# A nanobody on a Roadblock/LC7 domain, one trial at a time

The target is a Roadblock/LC7 domain-containing protein from the bacterium Hymenobacter. Domains of this family are small folds of helices packed against a sheet, found from bacteria to humans.

Target sequence: MKPKNYRRKATRQSGLSKTNNLIAPPEDQAEQLVHQILAVLPSLRLVAVVDVADGRCQAGWSGLDDVTPQTAAQHSAALVRYQQLAVHQLEEEAVEEMSFLLSTQLHLVRMLPGGQQFLYLVGEKESISLGLVREQLRGQLQPLMLSN

The binder is a nanobody, a single antibody domain that reaches its target mainly through three loops, CDR1, CDR2 and CDR3. Its residues are counted straight along the chain, not by an antibody numbering scheme.

Starting nanobody: QVQLVESGGGSVQAGGSLRLSCAASGSTLRNYAIGWFRQAPGKEREGVAALRVDDGSTYYANSVKGRFTVSLDNAKNTVYLQMNSLKPEDTALYYCAATQFWFSNPLDPEIMEYWGQGTQVTVSA

The two are predicted to dock like this:
Amino acid sequence: MKPKNYRRKATRQSGLSKTNNLIAPPEDQAEQLVHQILAVLPSLRLVAVVDVADGRCQAGWSGLDDVTPQTAAQHSAALVRYQQLAVHQLEEEAVEEMSFLLSTQLHLVRMLPGGQQFLYLVGEKESISLGLVREQLRGQLQPLMLSN
Amino acid sequence: QVQLVESGGGSVQAGGSLRLSCAASGSTLRNYAIGWFRQAPGKEREGVAALRVDDGSTYYANSVKGRFTVSLDNAKNTVYLQMNSLKPEDTALYYCAATQFWFSNPLDPEIMEYWGQGTQVTVSA
Repeated sequence: MKPKNYRRKATRQSGLSKTNNLIAPPEDQAEQLVHQILAVLPSLRLVAVVDVADGRCQAGWSGLDDVTPQTAAQHSAALVRYQQLAVHQLEEEAVEEMSFLLSTQLHLVRMLPGGQQFLYLVGEKESISLGLVREQLRGQLQPLMLSN
Repeated sequence: QVQLVESGGGSVQAGGSLRLSCAASGSTLRNYAIGWFRQAPGKEREGVAALRVDDGSTYYANSVKGRFTVSLDNAKNTVYLQMNSLKPEDTALYYCAATQFWFSNPLDPEIMEYWGQGTQVTVSA
């Protein structure tokens, strides 16, 4: 068996850190976020970093046999866009989080800084709760907010 | 959960061809990317070719483009690497690996979750 120290280096600096890249994580940052989320919430069944505008999966992982991260990304982005349209007339409101309780699963949308991407999570209701997910996400998303 | 067994390695002269097989078992492969990696003595493991099972997308390292072809036989749950126009620099231990991660390039060994034991390919001048 091969012991692996296979992780993407998050310490490499991009020369583009002072650009508008801070509004939307680059692909390396999205991949790091997926790894970090799975490390602190290992019972999750699916994780995706999704572009709101086109539903593209920037990075993801799926332990669900019949759902890929790209398919989940397309469907969840459509829901986010529809909800953004529904609240548009409120003018001082923005979607920050959406959650769905299914018969066995919890789904969560969490908007990332800049509002152009979101994190999409799926887990079994018996294994996770909204409170646990929110607490773990607060710790993981704080560095993205402070990387300026 | 996924078990991967490589076969088809061997010795061949430069310019020759080999076909490697990776038989997968233990799970459906629909959510997987399956790839071939190689490690020559004294070198780091590098991605060679990979395929996403659900849509058939393929990926190749620049050093093998046009010479190697990755393909899938769904009925046998087997991924093949057809290696043509082999060069001595292709000599390495070749591994099959699989991942449920959906990143932009599945040739990164760091995202692989399951590995085979490897099969040796030796190309003589």

The structures and the verdicts on binding below all come from a prediction model; nothing here was measured at the bench.

The modelled site on the target has three parts. One helix presents E27, E31, V34, H35 and L38, acidic at one end and greasier toward the other. Beside it runs a strand, Q58 to S62, where W61 is the largest side chain. A loop from G63 to T68 then leads into a second helix beginning at P69, Q70 and T71. Each trial below changes the working design, meaning the best design so far.

## Trial 1: S104F

S104 sits in CDR3 of the nanobody, against the target's first helix. It packs on E27 and hydrogen-bonds to it. The substitution puts a large aromatic ring in place of this small polar side chain.

S104F is predicted to be strongly damaging, and the working design stays as it was. The model finds no placement it trusts for the variant. A likely reason is that phenylalanine is bulky and cannot replace the serine side chain's hydrogen bond to an acidic residue.

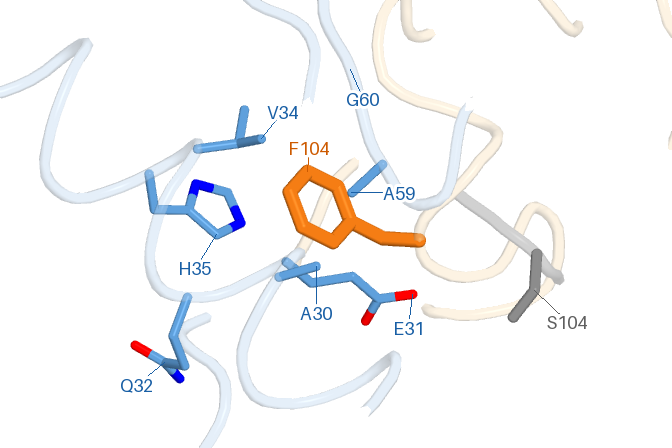
S104F laid onto the earlier design's pose near target residues E31, V34 and H35, with the old side chain gray, the new one orange and the target blue. These views use one predicted model apiece and draw its polar contacts as dashes; a bond that most other predictions lack is treated as absent in the text.

## Trial 2: E113I

E113 lies near the end of CDR3 and hydrogen-bonds to the target's W61. Isoleucine is similar in size but has no polar group in its side chain.

The substitution is expected to reduce affinity sharply, so it is not kept. Again no reliable pose emerges. The loss of the hydrogen bond to W61 probably contributes, since isoleucine's side chain cannot form one.

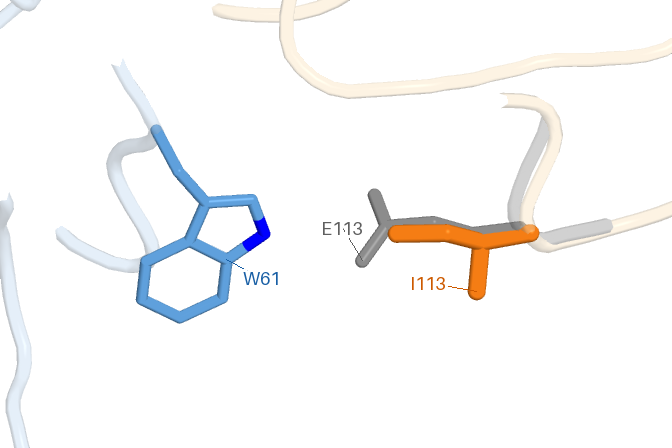
E113I laid onto the earlier design's pose, beside target residue W61.

## Trial 3: D54E

D54 is in CDR2, where it packs on the target's T68. Glutamate keeps the negative charge and adds one carbon of length.

D54E is predicted to be advantageous, and it joins the working design. E54 still packs on T68 and now hydrogen-bonds to both T68 and T71, while W102 gives up its own contact with T68. The extra length probably lets the same acidic group reach the two threonines.

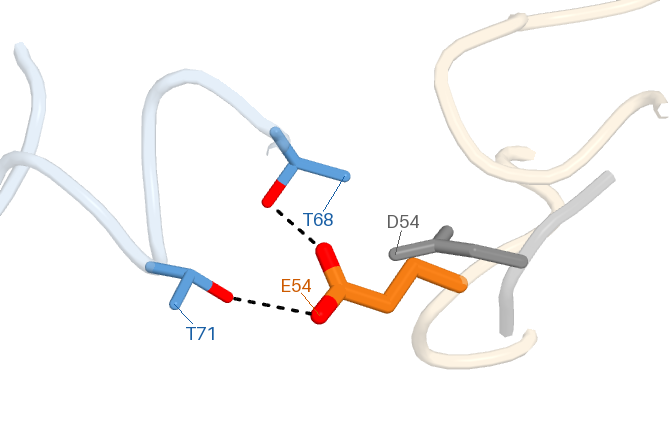
D54E beside target residues T68 and T71.

## Trial 4: E54N and F101V

Two binder residues change together. E54 holds T68 and T71, as just described. F101, in CDR3, packs on V34, H35, L38 and W61, the greasy part of the site. Asparagine is shorter than glutamate and uncharged; valine is much smaller than phenylalanine.

The pair is predicted to be severely damaging, and both changes are dropped. The model no longer settles on a pose. Lost reach at 54 and lost bulk at 101 are both plausible causes, but the trial cannot separate them.

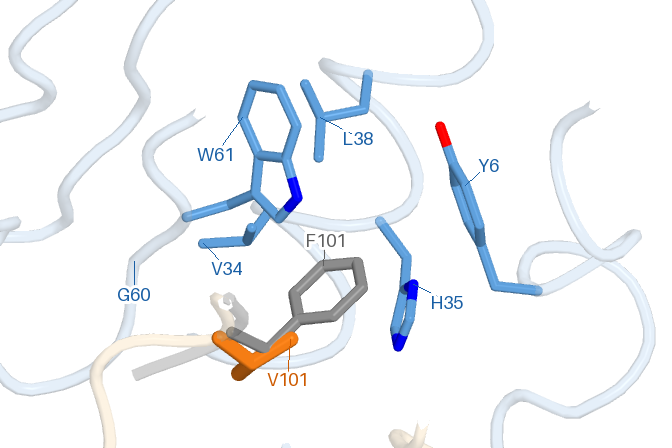
F101V laid onto the earlier design's pose, among target residues V34, H35, L38 and W61.

## Trial 5: F101Y and W102F

These neighbors in CDR3 both stay aromatic. F101 fills the pocket formed by V34, H35, L38 and W61. W102 packs on C57, G60, P69 and Q70, and its backbone pairs with that of G60. Tyrosine adds a hydroxyl to the ring at 101; phenylalanine is a smaller ring at 102.

Together they are expected to enhance affinity, and both are carried forward. Y101 keeps its predecessor's contacts, adds K2 and P3, and hydrogen-bonds to H35. F102 keeps the backbone pairing and most of the packing, and R30 now touches T68. The added polar group at 101 may help, though the share of each change is unknown.

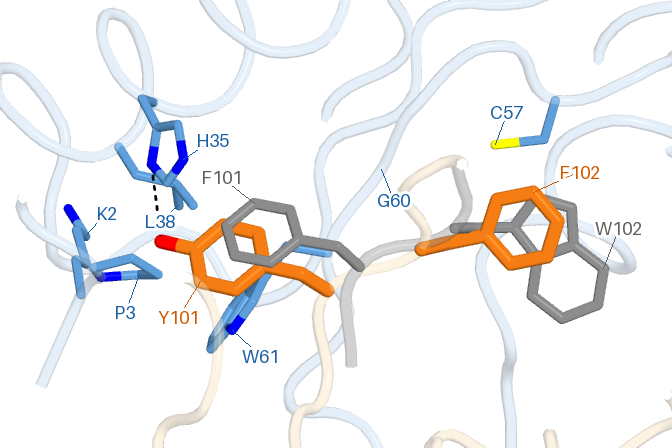
F101Y and W102F, with target residues H35, L38, C57, G60 and W61 among those drawn.

## Trial 6: I111F

I111, late in CDR3, only grazes the target's P3. Phenylalanine offers a larger, flat surface there.

I111F is predicted to be damaging, though not drastically, and isoleucine stays. The new ring does find partners: Y6, E31 and H35. Meanwhile F103 loses its contacts with V34 and H35, and Q100 loses S62. The bulkier side chain may gain its contacts at the expense of its neighbors.

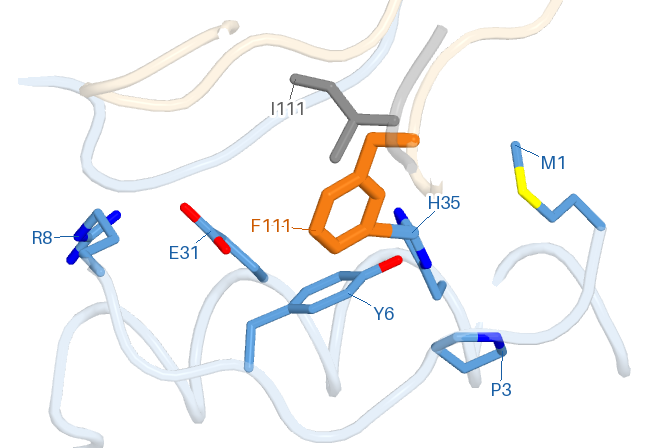
I111F near target residues P3, Y6, E31 and H35.

## Trial 7: Q100R, S104N and D108R

Three CDR3 residues change. Q100 packs on W61 and S62. S104 hydrogen-bonds to E31 through both its side chain and its backbone. D108 makes no steady contact. The set brings in two positive charges, removes a negative one, and swaps one small polar residue for a slightly larger one.

The combination is predicted to be advantageous, and all three substitutions enter the working design. R108 forms a salt bridge with E31, N104 packs on E27 while keeping its backbone hydrogen bond to E31, and R100 still packs on W61. Opposite charges at 108 and E31 offer a sensible explanation, but no single change can claim the gain.

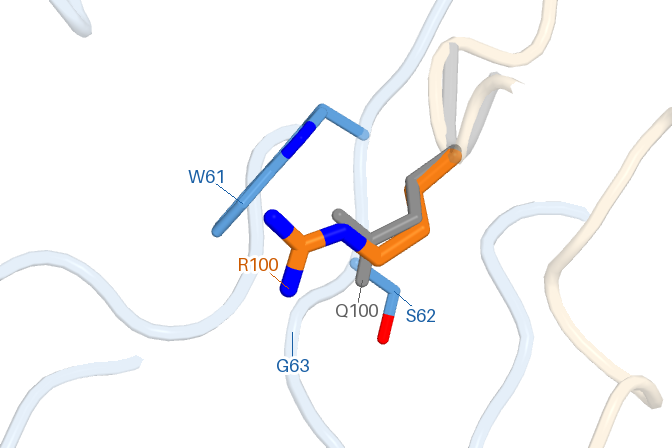
Q100R near target residues W61, S62 and G63.

## Trial 8: E54Q, E110F and M112W

E54 packs on T68 and hydrogen-bonds to T68 and T71. E110 and M112, both in CDR3, have no steady partner on the target. Glutamine matches glutamate's length without its charge; the other two changes introduce large aromatic rings.

A steep loss of affinity is predicted, and the working design is unchanged. Q54 keeps only its packing on T68, F110 just reaches L22, and W112 touches nothing. The whole pose shifts, with R30 and N31 losing T68 and Y101 losing H35. Two bulky rings with little to bind may disturb the loop, but the cause is not isolated.

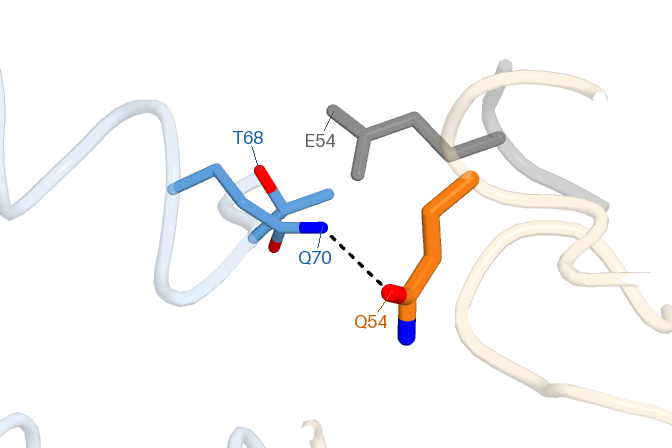
E54Q with the old binder laid onto the new pose, near target residues T68 and Q70.

## Trial 9: D55V and E110D

Neither D55 in CDR2 nor E110 in CDR3 steadily touches the target. Valine removes a charge at 55, while aspartate shortens the acid at 110.

The pair is expected to reduce affinity, and neither change is kept. Both new residues remain without partners; the only recorded loss is R30's contact with T68. That is thin evidence, and the contacts do not really explain the result.

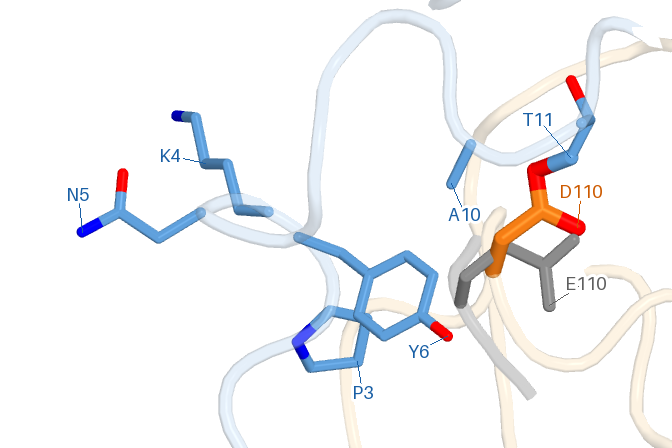
E110D, with target residues P3, K4, N5 and Y6 among those drawn.

## Trial 10: E54Q, F102H and F103L

E54 holds T68 and T71. F102 packs on C57, G60, P69 and Q70 and pairs with G60 through its backbone. F103 packs on E31, V34, H35 and A59. The substitutions remove a charge, replace one phenylalanine with a more polar ring, and replace the other with a smaller, non-aromatic side chain.

The trio is predicted to be highly damaging and is set aside. Q54 retains all its contacts this time, and H102 nearly all. L103, however, loses V34 and H35. The pose shifts, and although R108 gains a salt bridge with E27, N104 loses its contacts there and with E31. Leucine's smaller surface at 103 is one possible weakness.

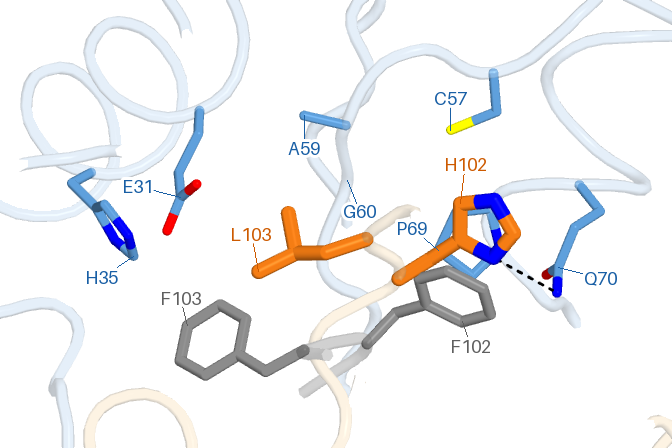
F102H and F103L, with target residues E31, H35, A59 and P69 among those drawn.

## Trial 11: N31A and R100I

N31, in CDR1, packs on T68 and uses its side chain to hydrogen-bond to the backbone of L64. R100 packs on W61. Alanine and isoleucine are both nonpolar.

Affinity is expected to fall heavily, so asparagine and arginine remain. The variant has no dependable pose. Alanine cannot make the side-chain hydrogen bond to L64, a likely handicap, but the change at 100 may matter too.

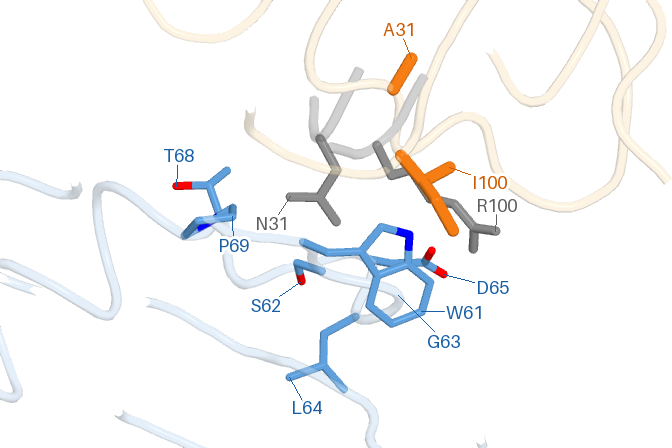
N31A and R100I laid onto the earlier design's pose, near target residues W61, L64 and T68.

## Trial 12: N31F and F102H

The same N31 now becomes a large aromatic residue, while F102, packed around C57, G60, P69 and Q70, becomes histidine.

This pair, too, is predicted to be strongly damaging, and it is not carried forward. F31 has no steady contact. H102 gains a hydrogen bond to the backbone of C57 and keeps its pairing with G60, yet the pose shifts and both R30 and E54 lose T68. Phenylalanine cannot supply N31's side-chain hydrogen bond, which may be part of the problem.

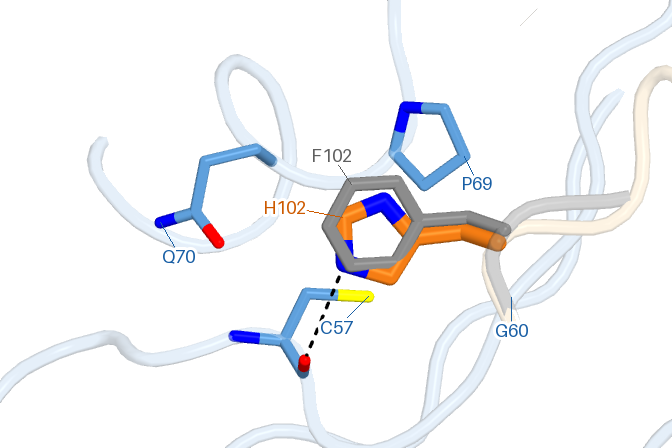
F102H near target residues C57, G60, P69 and Q70.

## Trial 13: E54N, F102Q and F103R

Three contact residues change at once: E54 at T68 and T71, F102 over C57, G60, P69 and Q70, and F103 against E31, V34, H35 and A59. All three replacements are polar, and R103 carries a positive charge.

The set is predicted to be severely damaging, and the working design holds. No credible pose results. Replacing two greasy rings with polar side chains probably costs packing, though the contributions cannot be divided.

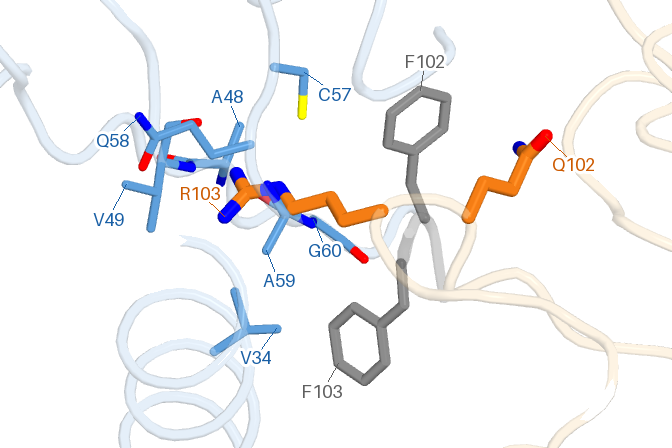
F102Q and F103R laid onto the earlier design's pose, near target residues V34, C57, A59 and G60.

## Trial 14: R30S, P109Y and E113V

R30, in CDR1, packs on T68. P109 has no steady contact, and E113 hydrogen-bonds to W61. Serine is small, tyrosine is large, and valine is nonpolar.

A large drop in affinity is predicted, and all three changes are discarded. S30 hydrogen-bonds to the backbone of D65, and R100 gains a salt bridge with D65. Even so, V113 has no contact, the pose shifts, and Y101 and F103 both lose H35. The missing hydrogen bond at 113 is a reasonable suspect, but not a proven one.

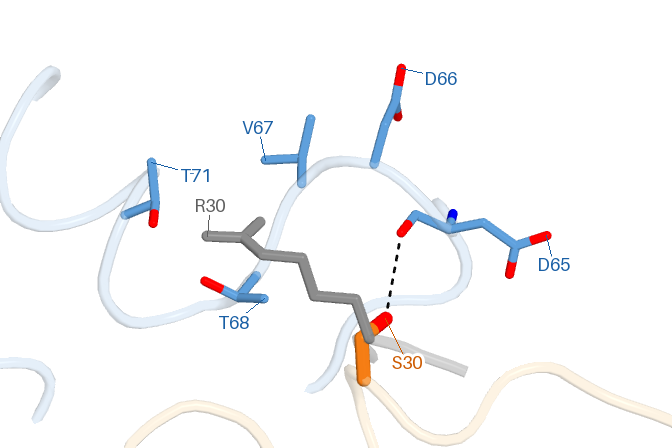
R30S near target residues D65, D66, V67 and T68.

## Trial 15: E54Y, F102W and R108S

E54 binds T68 and T71, F102 covers C57, G60, P69 and Q70, and R108 forms a salt bridge with E31. Tyrosine replaces the acid, tryptophan returns at 102, and serine replaces the positive charge.

Together these are expected to reduce affinity greatly, and none is adopted. W102 actually touches more, adding T68, and Y54 keeps its packing on T68 and a hydrogen bond to T71. S108 touches nothing, and the pose shifts. Serine cannot form a salt bridge, so the lost charge pairing with E31 may weigh more than the added packing.

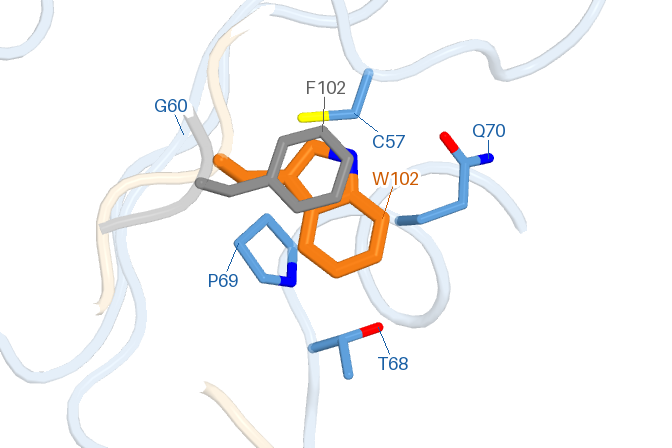
F102W near target residues C57, G60, T68, P69 and Q70.

## Trial 16: S27Y and F102Q

S27, at the start of CDR1, only brushes D65. F102 has the packing and backbone pairing described above. Tyrosine is much larger than serine; glutamine is polar and lacks a ring.

The pair is predicted to be damaging, less severely than many, and the working design stays. Y27 finds no steady partner. Q102 keeps the backbone pairing with G60 but packs only on P69, and the pose shifts. The lost ring at 102 plausibly reduces packing.

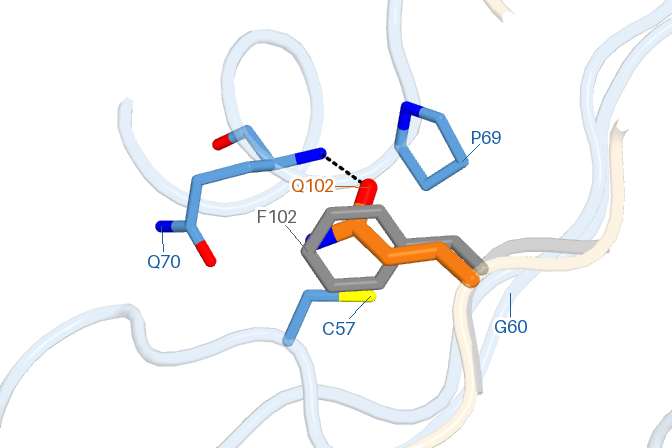
F102Q with the old binder laid onto the new pose, near target residues C57, G60, P69 and Q70.

## Trial 17: E54D and Y101N

E54 returns to the shorter acid of the starting design. Y101, packed among V34, H35, L38 and W61, becomes asparagine, which is smaller and has no ring.

The model expects a drastic loss of affinity, and both changes are rejected. It offers no convincing pose. Aspartate was workable at 54 in the starting design, so losing the ring at 101 is the likelier problem, though the pairing leaves doubt.

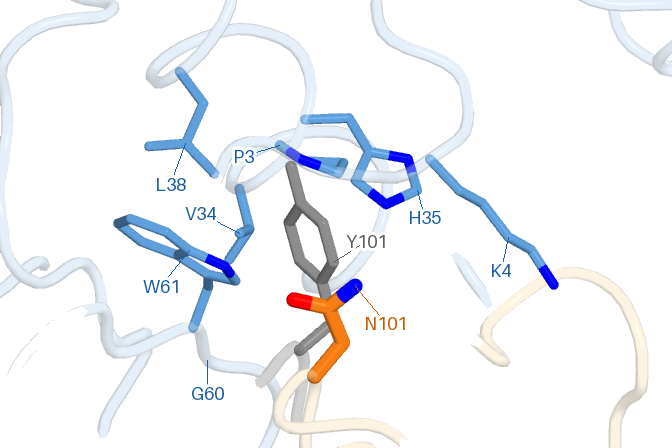
Y101N near target residues V34, H35, L38 and W61.

## The best design

The overall best is the design from trial 7. It differs from the start by D54E, Q100R, F101Y, W102F, S104N and D108R, and its affinity is predicted to be far better.

Final nanobody: QVQLVESGGGSVQAGGSLRLSCAASGSTLRNYAIGWFRQAPGKEREGVAALRVEDGSTYYANSVKGRFTVSLDNAKNTVYLQMNSLKPEDTALYYCAATRYFFNNPLRPEIMEYWGQGTQVTVSA

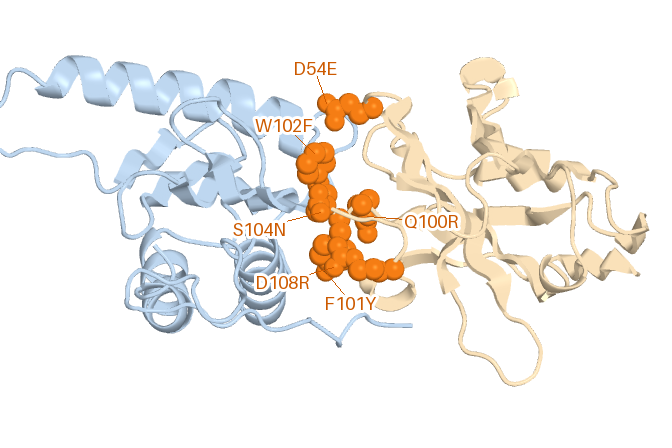
The whole final complex, with the target pale blue, the binder pale orange and the side chains that differ from the start shown as orange spheres.

## What this target wants from a binder

The predictions favor an aromatic core in CDR3. Position 101 should fill the pocket of V34, H35, L38 and W61, with tyrosine in the best design. Phenylalanine at 102 covers C57, G60 and P69, and phenylalanine at 103 lies against V34, H35 and A59. Smaller or more polar replacements at these positions all appear in losing trials, but always alongside other changes. Tryptophan at 102 works in the start, so it is not ruled out.

Around that core, polar groups need the right reach. Glutamate at 54 suits T68 and T71, and its advantage over aspartate was tested alone. An acid at 113 suits W61; isoleucine there fails by itself. Asparagine at 31 can hold the backbone of L64, and both nonpolar replacements sit in losing pairs. Near the acidic E27 and E31, the predictions favor a small polar residue at 104 and arginine at 108, although the benefit of arginine was never isolated.

What to avoid is bulk without a place to go. Phenylalanine at 104 or 111 hurts on its own, even though the ring at 111 gains contacts. Residues that touch nothing, such as D55 and E110, are not automatically free to change either. More contacts do not guarantee a better prediction: the whole loop has to keep its pose.